# Reading a minibinder's interface with mitochondrial cardiolipin hydrolase

An arginine projects from a helix of the target, mitochondrial cardiolipin hydrolase, and pairs with two glutamates of a 64-residue starting minibinder. All structures and binding outcomes here are computational estimates, and none has been measured.

Target: MGACLSIAGPLPQQRALFFPDRAMPCRQALKGQPCRRKHCTYEHDASRSSLMQLLAVIGDATTTLDVCVFTITCNELADAIIAAAKRKVRVRVITDDIQATSQGSDVSELARTPGVTLRTDHQKEAHMHHKFALVDGTTLVNGSFNWTRAAVLTNYENVAITSGAPGLIGEYTREFERLWRAGSDSKIRP

Starting binder: MSDYERMVREILADLRGDPRRLRRYRRLVRRVARLRLGTRAYKRANYRLEDFEVEYYNEKFRAQ

Predicted complex (target, then binder):
């Protein structure tokens, strides 16, 4: 009975990832499989890859994954979203309606994935330009980084990953819900 | 112009002096553009295109 007093929760944990990465991750390494290439130019060491670290954060989702990003053309990130849905995580995606059908987009596949609900904005004069995600409603991923292969390899980008900050994370949760309520279900067709 | 479109334009411009690689990159880009979004064929073609782009940047960084 001596611990009935409320104690403040854990201190916020924050870290940053920076792009560009030197290389994309080896797809075999992401699957936990040995790479067979003798001189592989892909990345195998998570400590050397901001993308691998971001993929791990998304892979930690157990209950919900809310993604609000302008563009999704990075196959590895799209695959991580699909994997969360296969684990029965509730997955919601908000993306820009114009970018959803652009070349390289993974949005059609996401929209057709069981367990993924995808919405787009309908604003013609302005783009939904956010780049954030909420993992289990407790971890915020935000920054400059579009979820695109180009951003991984060619852009100076930043991503902050924040947990243990219910005030800030609550603000992003409310922004996600506002946009979700305002958006419409995907009309993207095969 | 999206980040991806900019990257494609940069690669195309850089490869103007290498007709074999330029032709191959154009073919990969065109194949992805012709496939129906969300299919397995689209996904495979997009990964092949990615492989080219990764190798291009790896070579570009090594030359520096």
């Amino acid at each position: 009975m001596g611990a009935c007093l409320s104690i403040a929760g854990p201190l916020p944990q924050q870290r940053a990832l920076f792009f560009p990465d030197r290389a994309m991750p080896c797809r075999q390494a992401l699957k936990g499989q040995p790479c067979r290439r003798k001189h592989c130019t892909y990345e195998h060491d998570a400590s050397r890859s901001s993308l691998m670290q971001l993929l791990a954060v998304i892979g930690d989702a157990t209950t919900t994954l809310d993604v609000c990003v302008f563009t999704i053309t990075c196959n590895e990130l799209a695959d991580a979203i699909i994997a969360a849905a296969k684990r029965k995580v509730r997955v919601r995606v908000i993306t820009d309606d114009i970018q959803a059908t652009s070349q390289g987009s993974d949005v059609s596949e996401l929209a057709r994935t069981p367990g993924v609900t995808l919405r787009t904005d309908h604003q013609k004069e302005a783009h939904m330009h956010h780049k954030f995600a909420l993992v289990d409603g407790t971890t915020l991923v935000n920054g400059s980084f579009n979820w695109t292969r180009a951003a991984v390899l060619t852009n100076y980008e930043n991503v902050a990953i924040t947990s243990g900050a219910p005030g800030l994370i609550g603000e992003y949760t409310r922004e996600f819900e506002r946009l979700w309520r305002a958006g419409s279900d995907s009309k993207i067709r095969p | 112009m999206s980040d991806y479109e900019r990257m494609v334009r940069e690669i195309l411009a850089d490869l103007r002096g290498d007709p074999r690689r330029l032709r191959r990159y154009r073919r990969l880009v065109r194949r992805v553009a012709r496939l129906r979004l969300g299919t397995r064929a689209y996904k495979r073609a997009n990964y092949r295109l990615e492989d080219f782009e990764v190798e291009y940047y790896n070579e570009k960084f090594r030359a520096q």

That arginine is target Arg149, and both glutamates lie on the binder's helix 3, which supplies most of the interface. Mutations always refer to the binder. Each variant is built on and compared with the current lead, the best design so far.

## Helix 3 and the flanking contacts

Problem: Is Asn58Arg/Phe61Trp likely to harm binding?

Solution: No, it is likely very beneficial, and becomes the current lead. Late in helix 3, Arg58 keeps asparagine's hydrogen bonds to target Thr41 and adds packing against target Met24, Thr41 and Tyr42. Trp61 rests against target Pro20 and Arg22, whereas phenylalanine only grazed the surface. Both larger side chains plausibly cover this patch better, though their contributions cannot be separated.

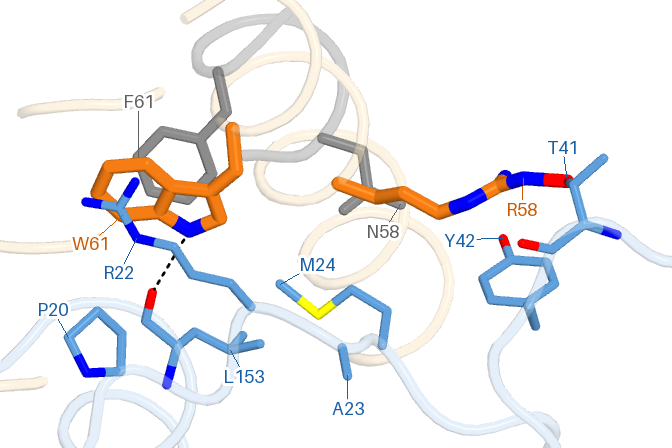
Asn58Arg/Phe61Trp, with old side chains gray, new ones orange, and target residues including Arg22, Met24 and Thr41 blue. These views use one predicted model apiece and draw its polar contacts as dashes; the text counts only contacts that most of the models share.

Problem: Does Arg6Lys/Val29Ile/Glu53Asp undermine what the current lead does well?

Solution: Yes, predicted binding suffers greatly. On helix 1, Lys6 loses arginine's hydrogen bonds to target Thr154 and Asn155. Position 29 on helix 2 remains marginal, and Asp53 on helix 3 keeps the salt bridge to target Arg149, although binder Asn46 loses its bond to that arginine. Shorter reach at 6 or 53 may be responsible.

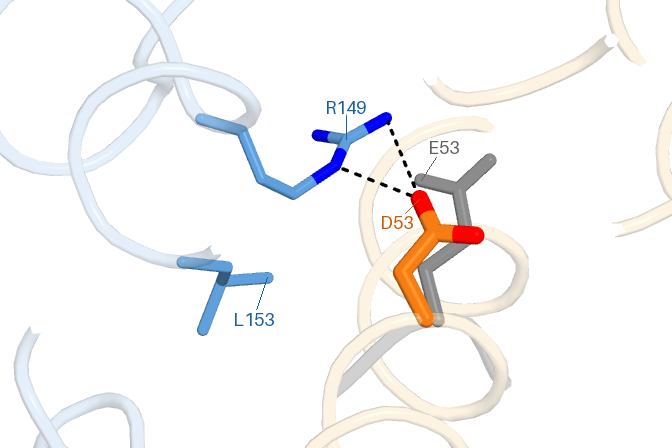
Glu53Asp beside target Arg149 and Leu153.

Problem: Does Leu37Ala/Lys43Tyr/Glu50Arg sacrifice binding strength?

Solution: Yes, much predicted strength is sacrificed, and no reliable pose emerges. In the current lead, loop residue Leu37 touches target Thr101, Lys43 pairs with target Asp79 and Glu109, and Glu50 pairs with target Arg27 and Arg149. Removing one charge and reversing another probably spoils this complementarity.

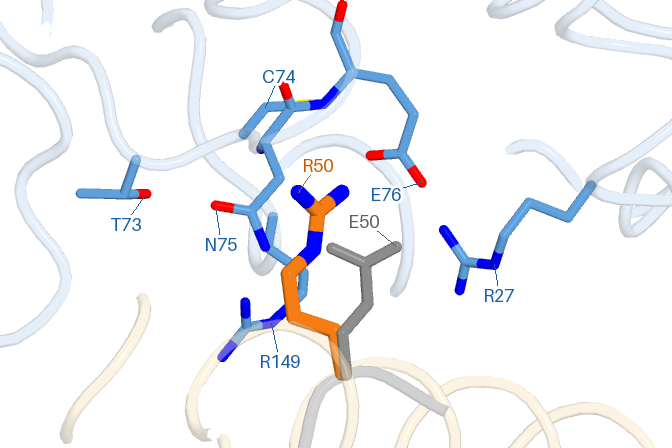
Glu50Arg overlaid on the earlier pose, near target Arg27, Glu76 and Arg149.

Problem: Following Asp3Arg/Tyr42Arg/Tyr57Phe, how does the binder compare with the current lead?

Solution: It is predicted to bind far worse. Arg3 trades a hydrogen bond to target Asn155 for packing against target Phe70 and Thr71. Arg42 gives up tyrosine's hold on the target's Gly104 backbone and pairs with target Glu109, while Phe57 retains its packing partners. The pose shifts and binder Arg6 and Met7 lose contacts, which may outweigh the gains.

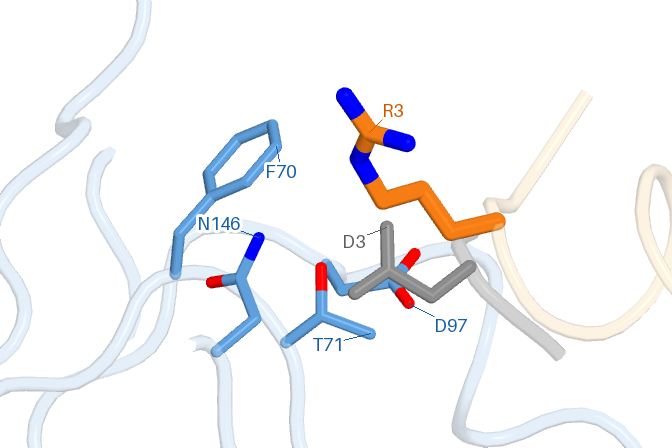
Asp3Arg near target Phe70 and Thr71, with the old binder overlaid on the new pose.

## The loop and the middle of helix 3

Problem: Is Leu37Val/Tyr47Arg likely to be harmful?

Solution: Yes, likely harmful. Val37 touches target Gly104 instead of Thr101. Arg47 loses tyrosine's hydrogen bond to target Asp79 and its packing against target Asn75. It also brings positive charge beside target Arg27, so repulsion may contribute.

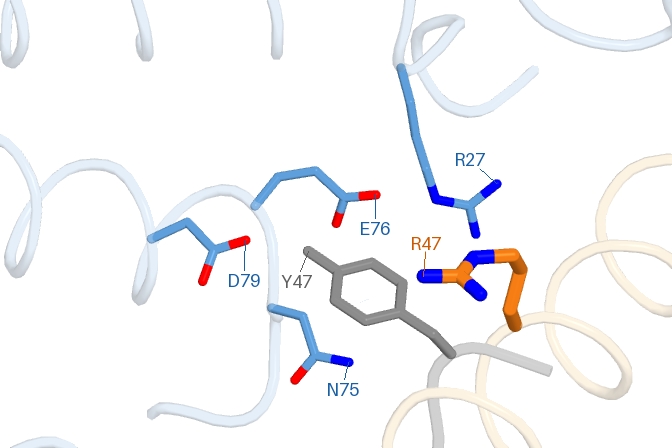
Tyr47Arg among target Arg27, Asn75 and Asp79.

Problem: Does Met7Phe/Tyr47Lys/Arg58Ser undermine the current lead's strengths?

Solution: Yes, severely in the prediction, which cannot place the binder confidently. Met7 had rested against target Ala150 and Thr154. The likelier culprits are Lys47, another positive charge at the position facing target Arg27, and Ser58, probably too short to reproduce arginine's packing.

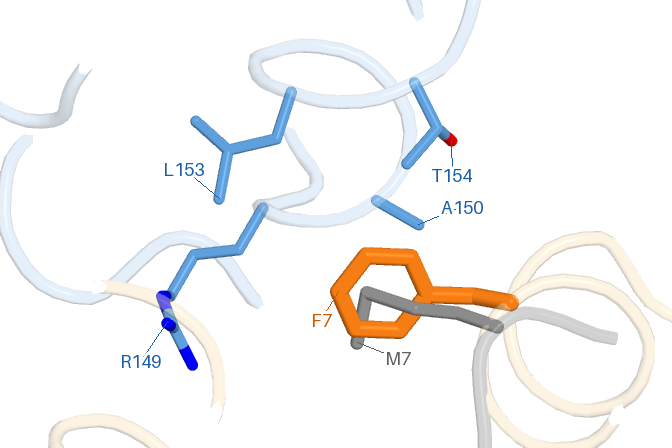
Met7Phe beside target Arg149, Ala150 and Thr154.

Problem: Does Leu37Tyr/Asn46Val sacrifice binding strength?

Solution: Yes, computed strength falls sharply. Tyr37 lies against target Glu109 instead of Thr101. Asn46 had hydrogen-bonded to target Asn75 and Arg149, whereas valine merely brushes Asn75. A nonpolar side chain seems poorly suited to these polar neighbours.

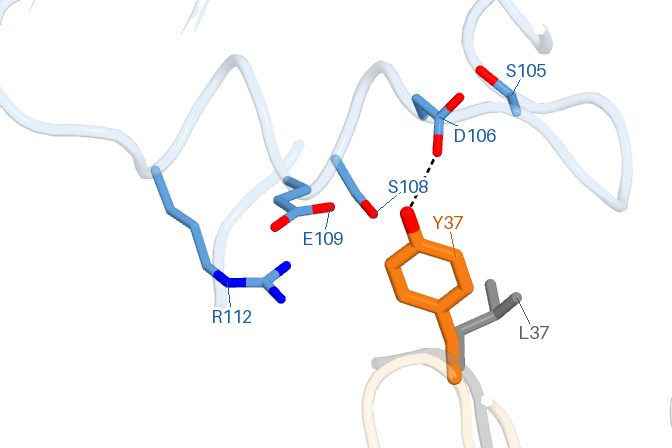
Leu37Tyr near target Ser108, Glu109 and Arg112, with the old binder overlaid on the new pose.

Problem: After Asp3Asn/Leu37Phe/Asn46Asp, how does binding compare with the current lead's?

Solution: It is predicted to be far worse, with no dependable pose. The mutations alter the partners of target Asn155, Thr101, Asn75 and Arg149. Aspartate at 46 cannot donate side-chain hydrogen bonds as asparagine does, but the cause remains uncertain.

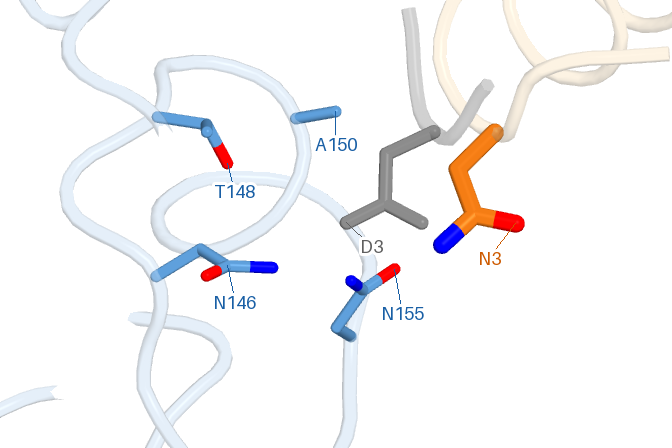
Asp3Asn overlaid on the earlier pose, near target Asn146 and Asn155.

Problem: Is Tyr42Lys/Asp51Trp/Trp61Ala likely to harm binding?

Solution: Yes, it is likely very harmful, and the binder's placement becomes uncertain. It removes the tyrosine bonded to target Gly104, the aspartate paired with target Arg27, and the ring covering target Pro20 and Arg22. Any of these losses along helix 3 could matter.

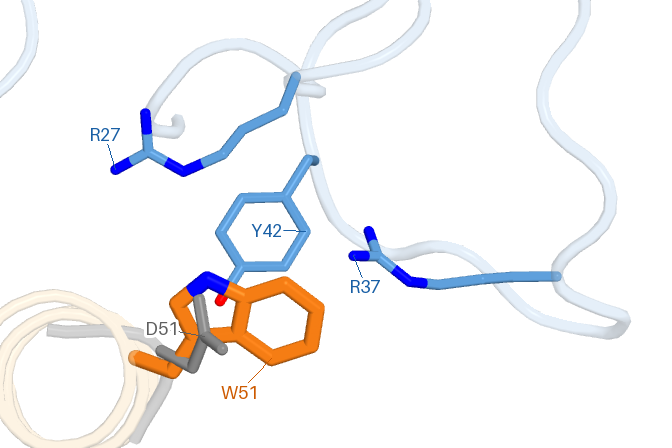
Asp51Trp beside target Arg27, Arg37 and Tyr42.

Problem: Does Gly38Asp/Tyr47His undermine what the current lead achieves?

Solution: No, it keeps pace in predicted binding, but is not carried forward. In the loop, Asp38 replaces a backbone hydrogen bond to target Arg112 with a salt bridge. His47 stays against target Arg27 and adds a backbone hydrogen bond to it, but loses the bond to target Asp79. Gains and losses may cancel.

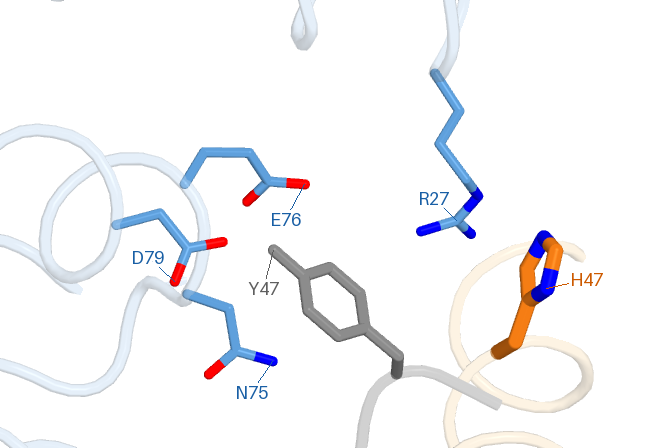
Tyr47His among target Arg27, Asn75 and Asp79.

Problem: Does Asn46Gln/Glu50Trp give up binding strength?

Solution: Yes, modelled strength declines. Gln46 bonds to the target's Gly104 backbone instead of target Asn75 and Arg149. Trp50 reaches target Val152 and Leu153 and bonds to target Glu76, but loses glutamate's salt bridges and its bond to Asn75. Neither position now hydrogen-bonds to Asn75, a plausible cost.

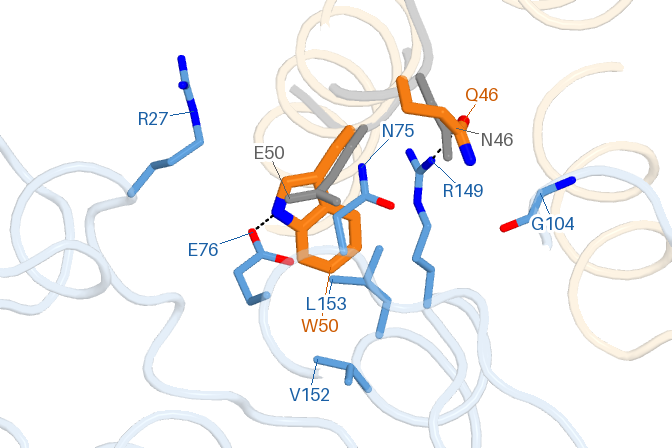
Asn46Gln/Glu50Trp near target Asn75, Glu76, Gly104 and Arg149.

## Helix 1 and the central polar patch

Problem: Following Asp3Pro/Gln64Val, how does the binder compare with the current lead?

Solution: It is expected to bind worse. Pro3 loses aspartate's hydrogen bond to target Asn155, and binder Arg6 loses its bonds too. Position 64 makes no lasting contact before or after, so proline is the likelier cause.

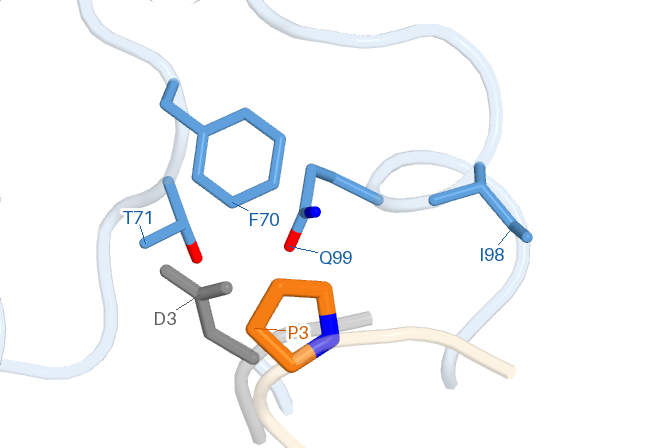
Asp3Pro near target Phe70 and Gln99, with the old binder overlaid on the new pose.

Problem: Is Asp3Gly/Glu55His likely to be harmful?

Solution: Yes, likely very harmful, with no trustworthy pose. Asp3 had bonded to target Asn155, and Glu55 on helix 3 to target Tyr42. Glycine may also loosen helix 1, but these contacts alone do not explain so large a drop.

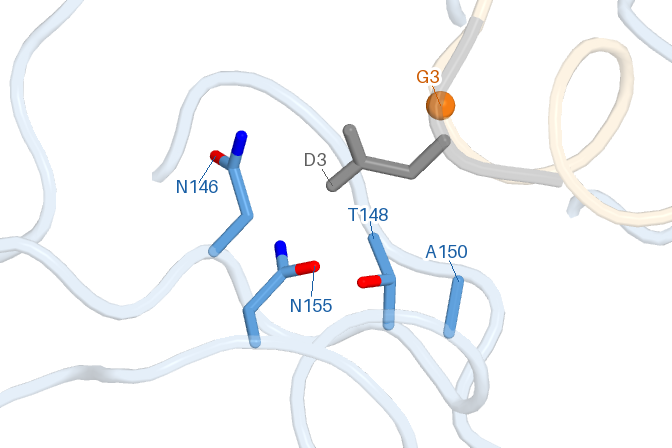
Asp3Gly beside target Asn146, Thr148 and Asn155.

Problem: Does Met7Phe/Tyr47Trp undermine what the current lead does well?

Solution: No, it is predicted to build on it, and becomes the current lead. Phe7 keeps methionine's partners and adds target Arg149. Trp47 preserves tyrosine's contacts, including the hydrogen bond to target Asp79, and adds packing against target Glu76. Binder Asn46 gains hydrogen bonds while Asp3 and Arg6 lose some. Broader aromatic surfaces plausibly help, suggesting that Phe7's earlier poor showing came from its companions.

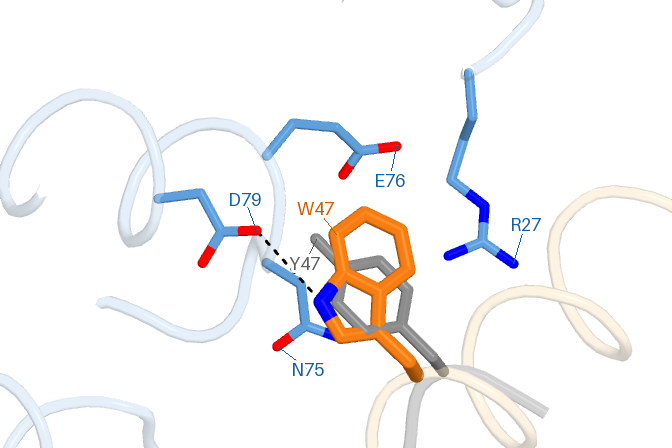
Tyr47Trp among target Arg27, Asn75, Glu76 and Asp79.

Problem: Does Leu37Tyr/Asp51Lys sacrifice binding strength?

Solution: Yes, predicted strength drops steeply, and no convincing pose is found. Lys51 reverses the charge that paired with target Arg27, probably turning attraction into repulsion. Tyr37, replacing the leucine against target Thr101, may share the blame.

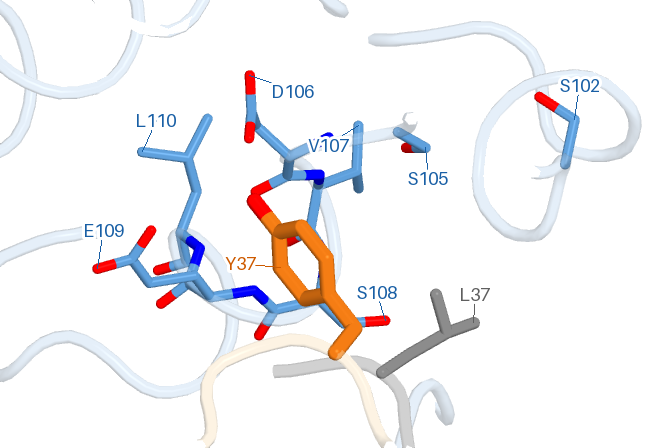
Leu37Tyr overlaid on the earlier pose, near target Ser105, Ser108 and Glu109.

Problem: After Asp3Glu/Leu37Pro/Glu50Gln, how does the binder compare with the current lead?

Solution: It is predicted to bind better, and becomes the current lead. Where Asp3 only skimmed the surface, the longer Glu3 hydrogen-bonds to target Asn146, Thr148 and Asn155. Gln50 surrenders the salt bridge to target Arg149, but keeps its bonds to target Asn75 and replaces a like-charge encounter with target Glu76 by a hydrogen bond. Pro37 leaves target Thr101 and makes little contact, so positions 3 and 50 seem the likelier contributors.

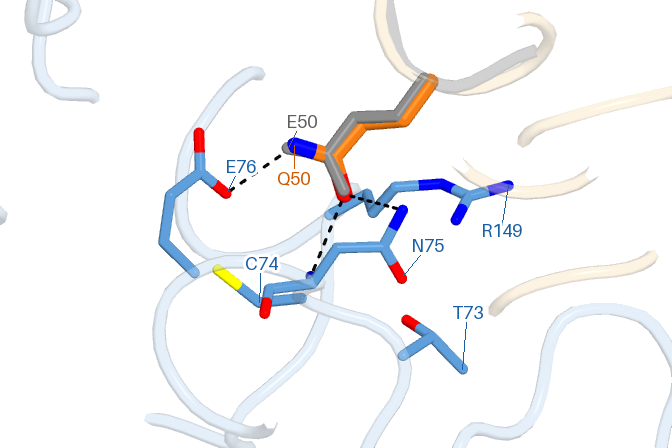
Glu50Gln beside target Asn75, Glu76 and Arg149.

## The whole interface

The best design carries Asp3Glu/Met7Phe/Leu37Pro/Tyr47Trp/Glu50Gln/Asn58Arg/Phe61Trp. It has a confidently modelled interface and is predicted to bind far better than the start.

Final binder: MSEYERFVREILADLRGDPRRLRRYRRLVRRVARLRPGTRAYKRANWRLQDFEVEYYREKWRAQ

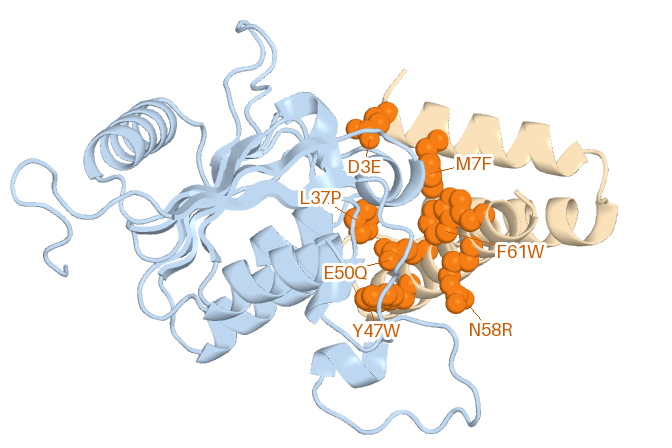
The final complex, with the target pale blue, the binder pale orange and mutated side chains as orange spheres.

Because every variant combines mutations, preferences at single positions are inferences. At the centre, the predictions favor hydrogen-bonding side chains, binder Asn46 and Gln50, around target Asn75, and an aromatic at 47 that can bond to target Asp79. They favor keeping matched charges: binder Lys43 with target Asp79 and Glu109, binder Asp51 with target Arg27, and binder Glu53 with target Arg149.

Toward the edges, they favor binder Glu3 reaching the target's Asn146 and Asn155, binder Phe7 and Tyr57 covering target Leu153 and Thr154, binder Tyr42 holding the target's Gly104 backbone, and large side chains at binder 58 and 61. They disfavor variants with positive charge at binder 42, 47, 50 or 51, a replacement for Asn46, or small residues at 3, 58 or 61.